The starting design is a 73-residue minibinder that rests its second and third helices against a bacterial nucleotidyltransferase. Structures and outcomes alike are computed rather than measured, including every verdict that a mutation strengthens, weakens or preserves binding.

Target sequence: MNRHDFLKGIDLAETRDEQLSFLQKTILHGTPSVFKDREGDYFDFRNRIAHFFQWKLGVNLGYHEVFIVGSAKLGFSPHKGSVFNFDSDVDVAIVNEQLFDKYHEAISLYQYDIEAAKVTISRRENEMYREFLMYFAKGWMRPDKLPLAFQMKIGKDDWFEFFRSISYDHSEVGNYKVNAGLYKSFKYLETYLAQMANGIRVNRS

Starting design: GKTIEEVLAIEDYNQLYSGLSEIADDNFGDNEELYDEFILKVFKLRRALEAGDPDAREALRVAFEELKERLAQ

The predicted pose of the binder on its target:
Amino acid sequence: MNRHDFLKGIDLAETRDEQLSFLQKTILHGTPSVFKDREGDYFDFRNRIAHFFQWKLGVNLGYHEVFIVGSAKLGFSPHKGSVFNFDSDVDVAIVNEQLFDKYHEAISLYQYDIEAAKVTISRRENEMYREFLMYFAKGWMRPDKLPLAFQMKIGKDDWFEFFRSISYDHSEVGNYKVNAGLYKSFKYLETYLAQMANGIRVNRS
Amino acid sequence: GKTIEEVLAIEDYNQLYSGLSEIADDNFGDNEELYDEFILKVFKLRRALEAGDPDAREALRVAFEELKERLAQ
Repeated sequence: MNRHDFLKGIDLAETRDEQLSFLQKTILHGTPSVFKDREGDYFDFRNRIAHFFQWKLGVNLGYHEVFIVGSAKLGFSPHKGSVFNFDSDVDVAIVNEQLFDKYHEAISLYQYDIEAAKVTISRRENEMYREFLMYFAKGWMRPDKLPLAFQMKIGKDDWFEFFRSISYDHSEVGNYKVNAGLYKSFKYLETYLAQMANGIRVNRS
Repeated sequence: GKTIEEVLAIEDYNQLYSGLSEIADDNFGDNEELYDEFILKVFKLRRALEAGDPDAREALRVAFEELKERLAQ
């Protein structure tokens, strides 16, 4: 699917159900453009991520809950129109309530530590943390955007370190930076994708 | 803001990590690649830092200066 067909599909979707059906078919299902003709490698990549969190945290995360999304999936940026290339990032969406709840527990304790003045946060980290909490309220997170002292404190989860360890030709996806977001459930991922699609429609109207 | 030398003199690890994050933001905040490279170096040296290894703090100082030099080019 090229960008023209993608934008046409966004414009043609008149209901929420039509929009979600289109987004599921284009963004979530199928072999990503970055893994064209390498579906087995995509399985191995998804499974590598799932096994890391199962091993580290004992969560029941399967490969079918790990998706490549964005320009690495489509072959182009839906917002910018730029073609996916060697400078592009690979964006991963992980959908798992058990894993989300593990991070939620840690975030809850961390927030109490901040309020008790047991943890020092820089002004810039506080702005990033406030933005993180807004996404968190929407049912998704990027743990690598948490304050550095928080990431060091949780230790065993090493989210930033893991995704860096599979970036830049250290995994099946190739020589790309791998970023990841964590969604509590498919409902929240679908809401996020619908908001993205609505933004694309508005910006072109 | 603090210099890299002032940050690396901090003994408390929470304050050290907060200082390292702040100086990375102040110097590399507009360059995600350099910011991420510095932060990754901090993660790789975490255990050595917390073990009190002076070579770990020196490695961070060297990495910071190398990234600053790259930014200036």

On the binder's helix 2, Y17 lies against the target's L148, A149 and M152, S18 and S21 hydrogen-bond to E125, and D25 forms a salt bridge with R124. On helix 3, I39, V42 and F43 together cover the target's L148, M152 and F160, R46 hydrogen-bonds to the backbone of M152, and E32 and D36 pair with K177. Throughout, residues numbered 73 or below are the binder's, and higher numbers are the target's. Each design is made from and compared with the template, meaning the best design so far.

Problem 1. Is S21A predicted to improve complementarity with the target?

Solution. Yes, modelled binding improves. The helix 2 serine hydrogen-bonded to the target's E125 and lay against E125 and L148. Alanine gives up the bond but still touches both, while binder N14 gains contact with V119 and L40 with E161. A small, nonpolar, helix-favoring residue probably suits the spot beside L148 better than a hydroxyl does. This design becomes the template.

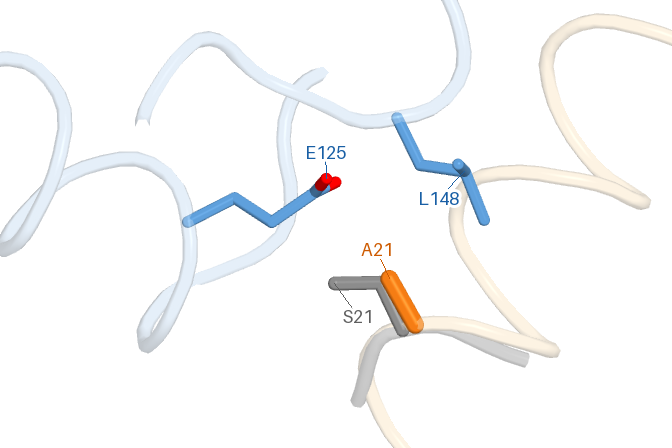
S21A beside the target's E125 and L148, with the old side chain gray, the new one orange and target residues blue. The close-ups each come from a single predicted structure, whose polar contacts are dashed; the description keeps to bonds found in a majority of the models.

Problem 2. True or false: with N14D+D36Y+I39M, the binder is predicted to bind less well than the template.

Solution. True, and it no longer takes up a reliable position on the target. In the template, N14 hydrogen-bonds to the backbone of the target's T120, D36 touches F160 and pairs with K177, and I39 meets L148 and F160. Tyrosine cannot keep the salt bridge, and flexible methionine may fit differently from branched isoleucine, but no single mutation can be blamed.

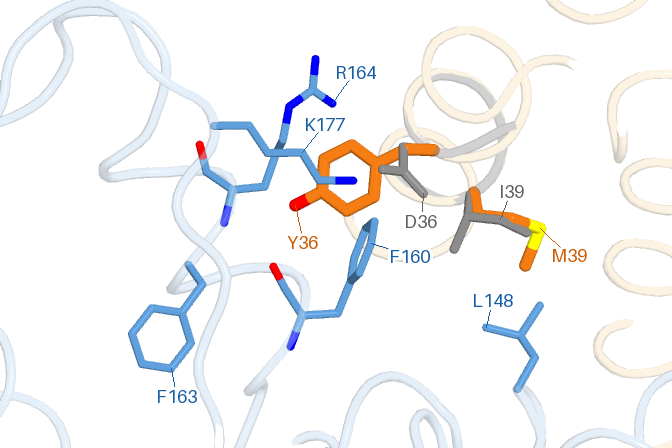
D36Y+I39M laid onto the earlier design's pose, with the target's L148, F160, F163, R164 and K177.

Problem 3. Explain whether Y13K+Y35K gains or loses predicted affinity.

Solution. It gains predicted affinity. Neither position 13 in helix 2 nor position 35 in helix 3 keeps a steady hold on the target, as tyrosine or as lysine. Elsewhere, A21 loses touch with the target's E125. The contacts do not explain the gain. Both lysines enter the template.

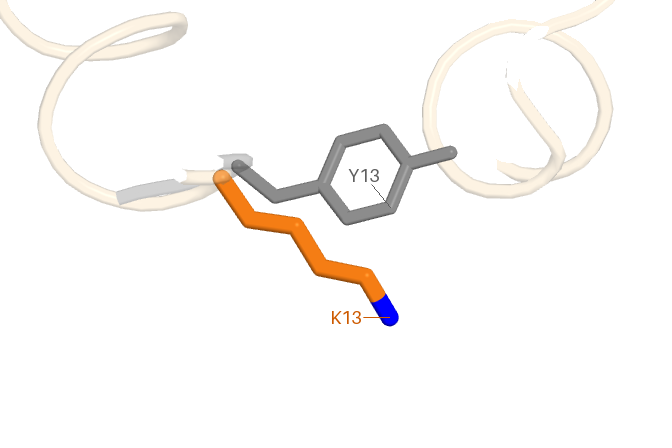
Y13K, with no target residue near enough to draw.

Problem 4. Does A21K+D25E+D26E improve the modelled fit to the target?

Solution. No, predicted binding worsens. On helix 2, K21 reaches beyond the target's L148 to E125 and M128. However, D25 and D26 both formed salt bridges with R124, and the longer glutamates form none: E25 rests against it and E26 only grazes it. Matching charge may not be enough when reach changes, although the bulky lysine could also be responsible.

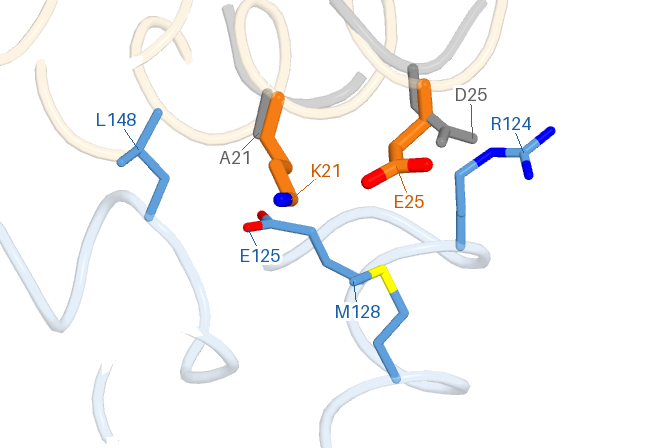
A21K+D25E with the target's R124, E125, M128 and L148.

Problem 5. True or false: N14D on its own weakens predicted binding.

Solution. False; it is predicted to bind about as well. The asparagine hydrogen-bonded to the backbone of the target's T120. Aspartate, similar in size but lacking the amide donor, rests against A149 instead. That hydrogen bond appears dispensable, and the template keeps N14.

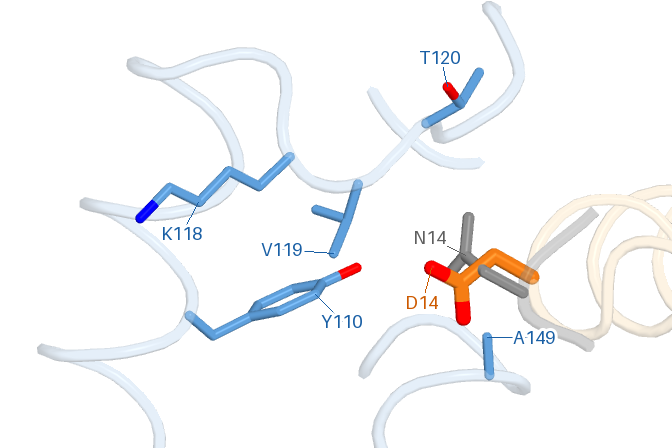
N14D with the target's Y110, K118, V119, T120 and A149.

Problem 6. Is E69A expected to gain or lose affinity, and why?

Solution. Neither; predicted affinity is essentially conserved. Position 69 lies in helix 4 and makes no lasting target contact with either side chain, so its charge probably matters little to the interface. The template is unchanged.

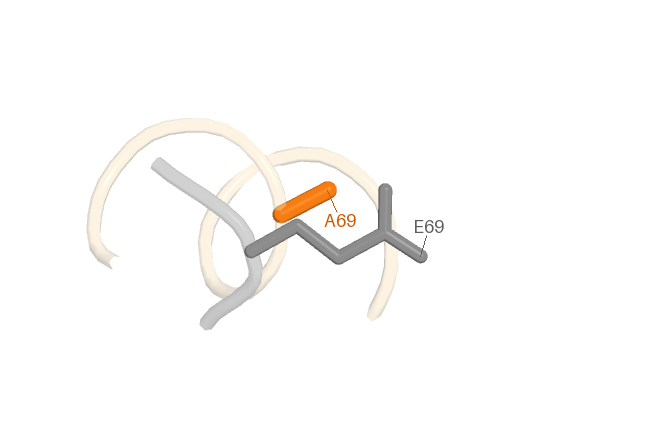
E69A, with no target residue close enough to show.

Problem 7. Does A59R improve predicted binding?

Solution. No, modelled binding is about the same. This is another helix 4 position, and even the long, positive arginine finds no steady partner on the target, just as alanine found none. The template keeps A59.

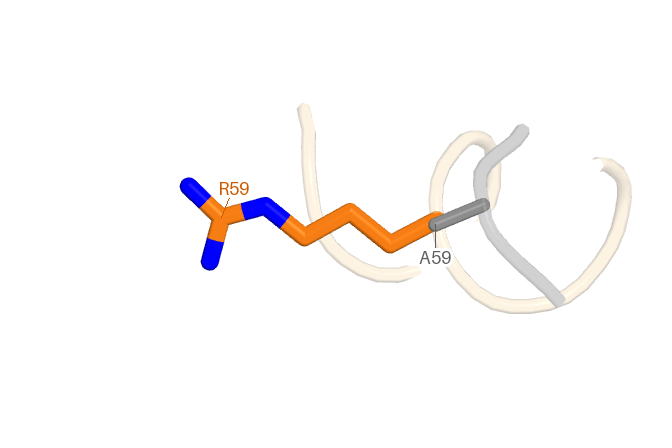
A59R, with no target residue within drawing range.

Problem 8. True or false: N14V+E37P is predicted to hold the target less well than the template does.

Solution. True. V14 loses the hydrogen bond to the target's T120 and only brushes T120 and A149, while P37 gives up the glutamate's faint contact with R164. Since N14D lost the same bond harmlessly, proline disturbing helix 3 is a plausible cause, though valine is not cleared. Neither mutation is kept.

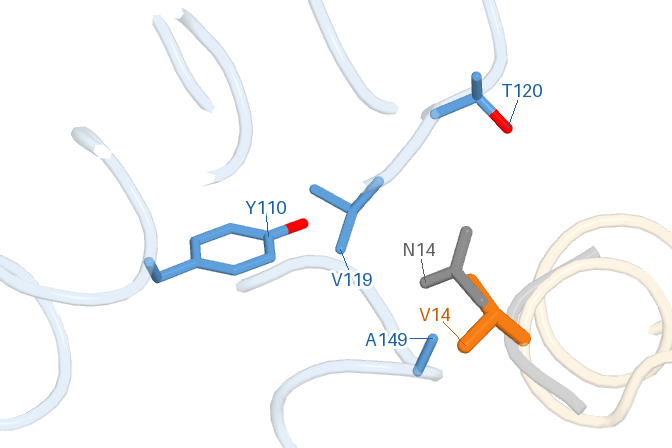
N14V with the target's Y110, V119, T120 and A149.

Problem 9. Explain whether E32Q+V42E raises or lowers predicted affinity.

Solution. Predicted affinity falls sharply, and no dependable bound arrangement emerges. Both positions are in helix 3. In the template, E32 only grazes the target's K177, whereas V42 sits against M152. Placing a carboxylate against that nonpolar methionine is the likelier problem, but the two mutations are not tested separately.

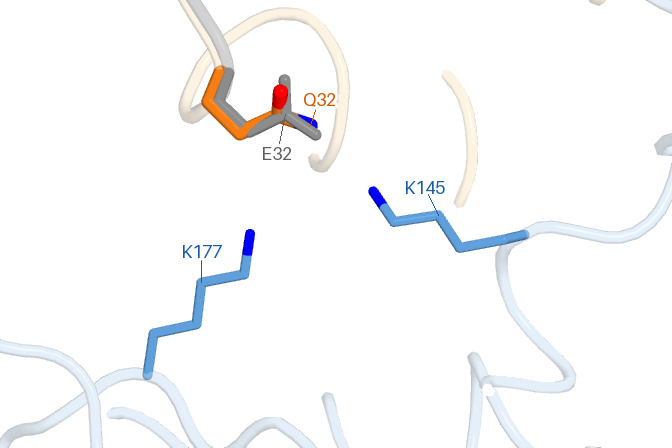
E32Q laid onto the earlier design's pose, with the target's K145 and K177.

Problem 10. Does R46M give a better modelled match to the target?

Solution. No, predicted binding worsens. The helix 3 arginine lay along the target's M152 and formed a salt bridge with D158. Methionine has no charge to offer and hardly reaches M152. Binder R47 picks up salt bridges with D158 and E161, but V42 loses M152 and L40 loses R164. Arginine seems to suit this spot by combining a long nonpolar stem with a positive tip.

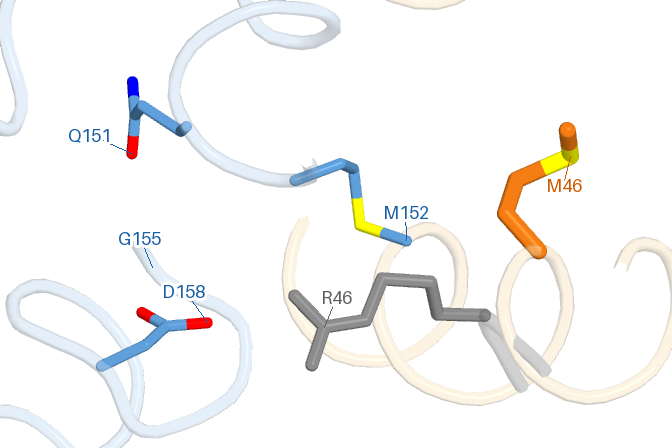
R46M with the target's Q151, M152, G155 and D158.

Problem 11. True or false: with S18H, the binder is expected to bind less well than the template.

Solution. True. The helix 2 serine hydrogen-bonded to the target's E125. Histidine keeps that bond and adds one to S122, and binder Q15 gains one to T120, but Y17 loses contact with L148. The larger ring may shift the helix, costing more in nonpolar contact than the extra hydrogen bonds return. S18 stays.

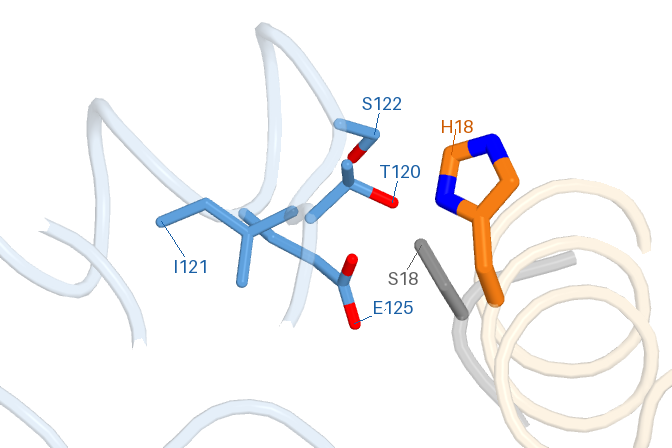
S18H with the target's T120, I121, S122 and E125.

Problem 12. Explain whether E22Y+E32H+R46I gains or loses modelled affinity.

Solution. It loses a great deal of predicted affinity. Y22 replaces a salt bridge to the target's R124 with a glancing touch, and H32 stays as marginal to K177 as the glutamate was. I46 keeps M152 but loses the salt bridge to D158. New contacts from F43 to D157 and from R47 to D157 and E161 do not compensate. The lost charge pairs plausibly matter, consistent with R46M, but each mutation's share is unknown.

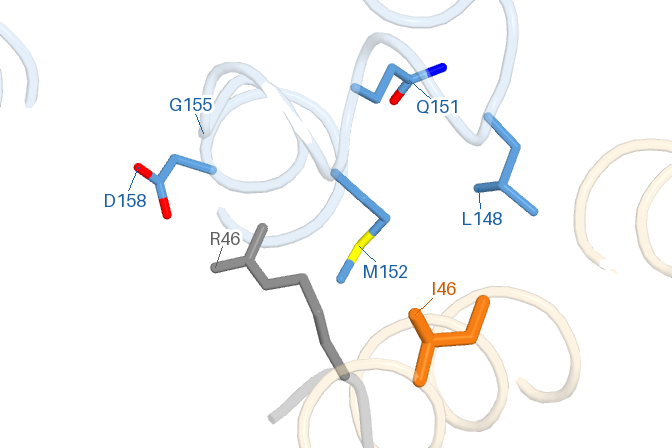
R46I with the target's L148, Q151, M152, G155 and D158.

Problem 13. Is L40A+F43Y predicted to improve complementarity at the interface?

Solution. No, predicted binding is roughly unchanged. Shortening L40 in helix 3 gives up the target's F160 and E161, leaving R164. Y43 keeps the ring against M152, F160 and E161, loses L148, and hydrogen-bonds to Q151. Both mutations may be mild, or their effects may cancel. Neither enters the template.

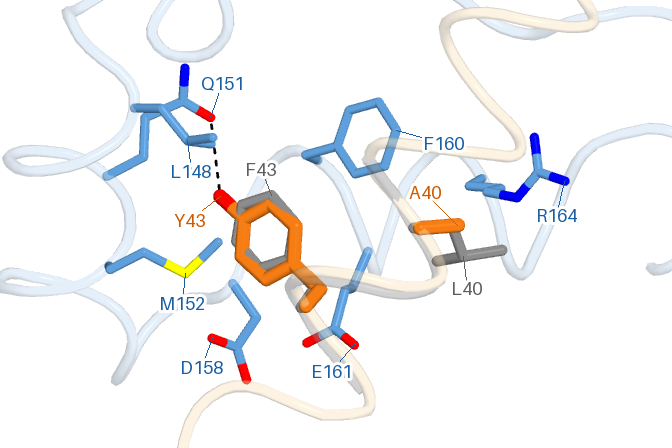
L40A+F43Y with the target's L148, Q151, M152, D158, F160, E161 and R164.

Problem 14. True or false: F43L leaves the binder with weaker predicted binding.

Solution. True, by a wide margin, and the binder finds no convincing placement. F43 spanned the target's L148, Q151, M152, F160 and E161. Leucine is also hydrophobic, but it is smaller and not flat. Given that tyrosine was tolerated alongside L40A, this site appears to need an aromatic ring.

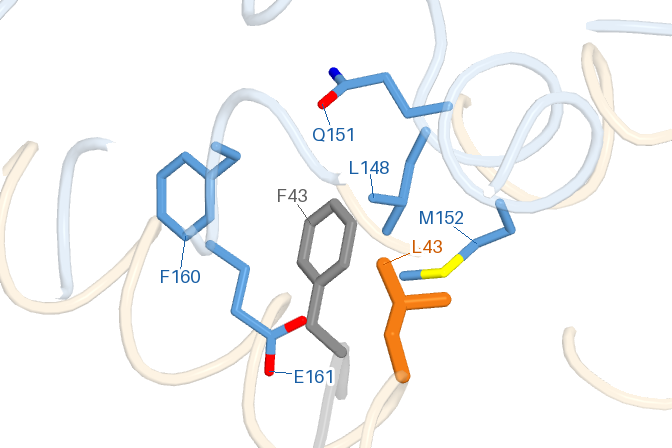
F43L laid onto the earlier design's pose, with the target's L148, Q151, M152, F160 and E161.

Problem 15. Is N14Y+D36G expected to gain or lose affinity, and why?

Solution. Predicted affinity drops steeply. Y14 trades the hydrogen bond to the target's T120 for contact with V119 and A149. G36 loses the salt bridge to K177 and merely skims F160 and R164, while L40 also lets go of F160. Glycine may loosen helix 3 as well. Both designs that replace D36 fare worse, which suggests it matters, though neither isolates it.

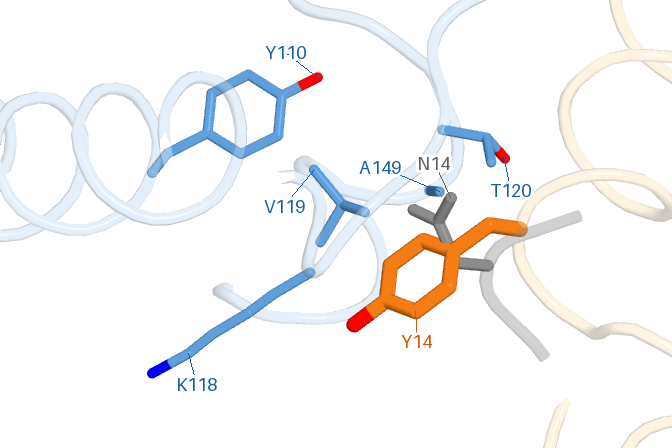
N14Y with the target's Y110, K118, V119, T120 and A149.

Problem 16. Does E32Y+V42L improve the computed fit to the target?

Solution. No, predicted binding worsens. Y32 loses the faint contact with the target's K177, while L42 reaches L148 as well as M152. A21 regains E125, but F43 loses Q151, D26 loses its salt bridge to R124, and K35 comes close to that same positive arginine. The bulkier leucine may shift how the binder sits, though the tyrosine could contribute.

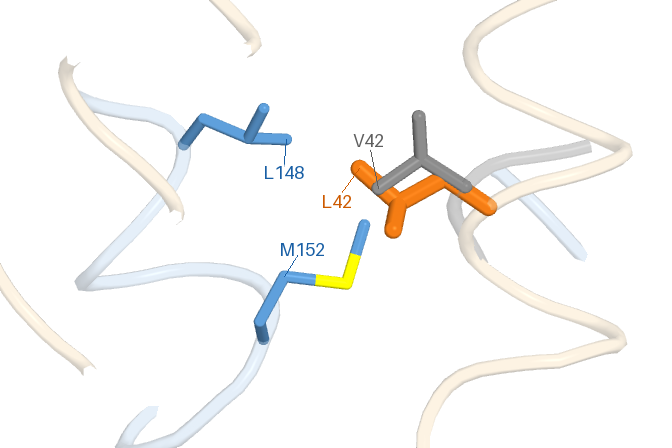
V42L with the target's L148 and M152.

Problem 17. True or false: N14D+K35F+A59R is predicted to bind less well than the template.

Solution. False; predicted binding improves. D14 exchanges the hydrogen bond to the target's T120 for a salt bridge with K153, while F35 and R59, like their predecessors, make no steady contact. S18 switches from E125 to the backbone of T120, A21 and E22 gain contact with E125 and S122 respectively, and Y17 and F43 lose L148. N14D and A59R were each neutral alone, so K35F or the combination may be responsible. All three enter the template.

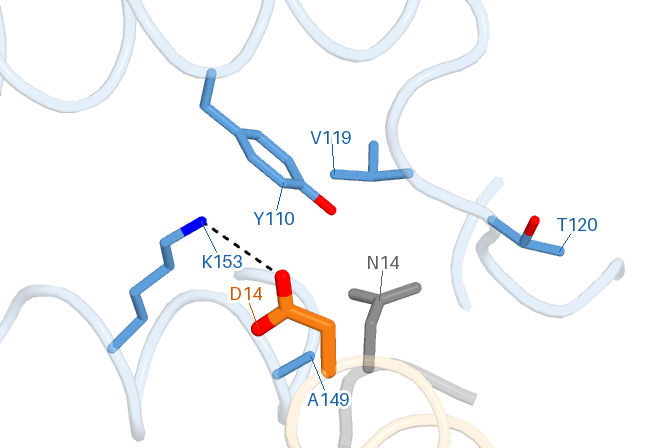
N14D with the target's Y110, V119, T120, A149 and K153.

That template is the best design overall. It differs from the start by Y13K+N14D+S21A+Y35F+A59R, is predicted to bind far better, and has a confidently modelled interface.

Final design: GKTIEEVLAIEDKDQLYSGLAEIADDNFGDNEELFDEFILKVFKLRRALEAGDPDARERLRVAFEELKERLAQ

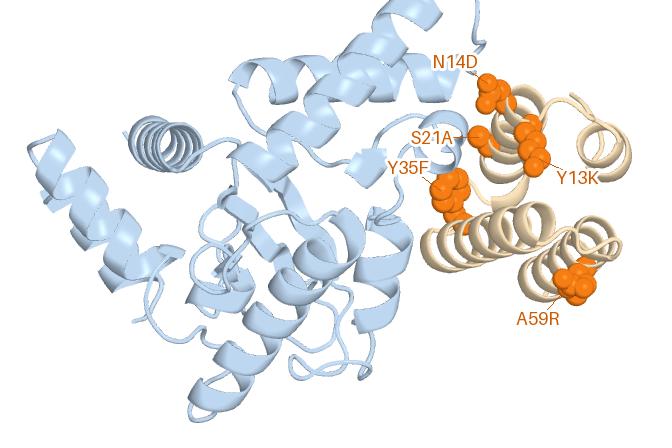
The final complex, with the target pale blue, the binder pale orange and the side chains that differ from the start as orange spheres.

The predictions favor a binder that covers the target's nonpolar L148, A149, M152 and F160, using Y17, I39, L40, V42 and an aromatic ring at 43. They favor small side chains on helix 2, with alanine at 21 and serine at 18. Around that patch, they favor complementary charges: arginine at 46 for the target's D158 and, less certainly, aspartates at 25 for R124, at 36 for K177 and at 14 for K153. Positions 13 and 35 may matter without steady contact, while the single helix 4 mutations make little difference.

The predictions most directly disfavor leucine at 43, methionine at 46 and histidine at 18. Combined mutations also argue against charge or extra bulk at 42, removing the acids that face R124 and K177, and putting proline or glycine into helix 3.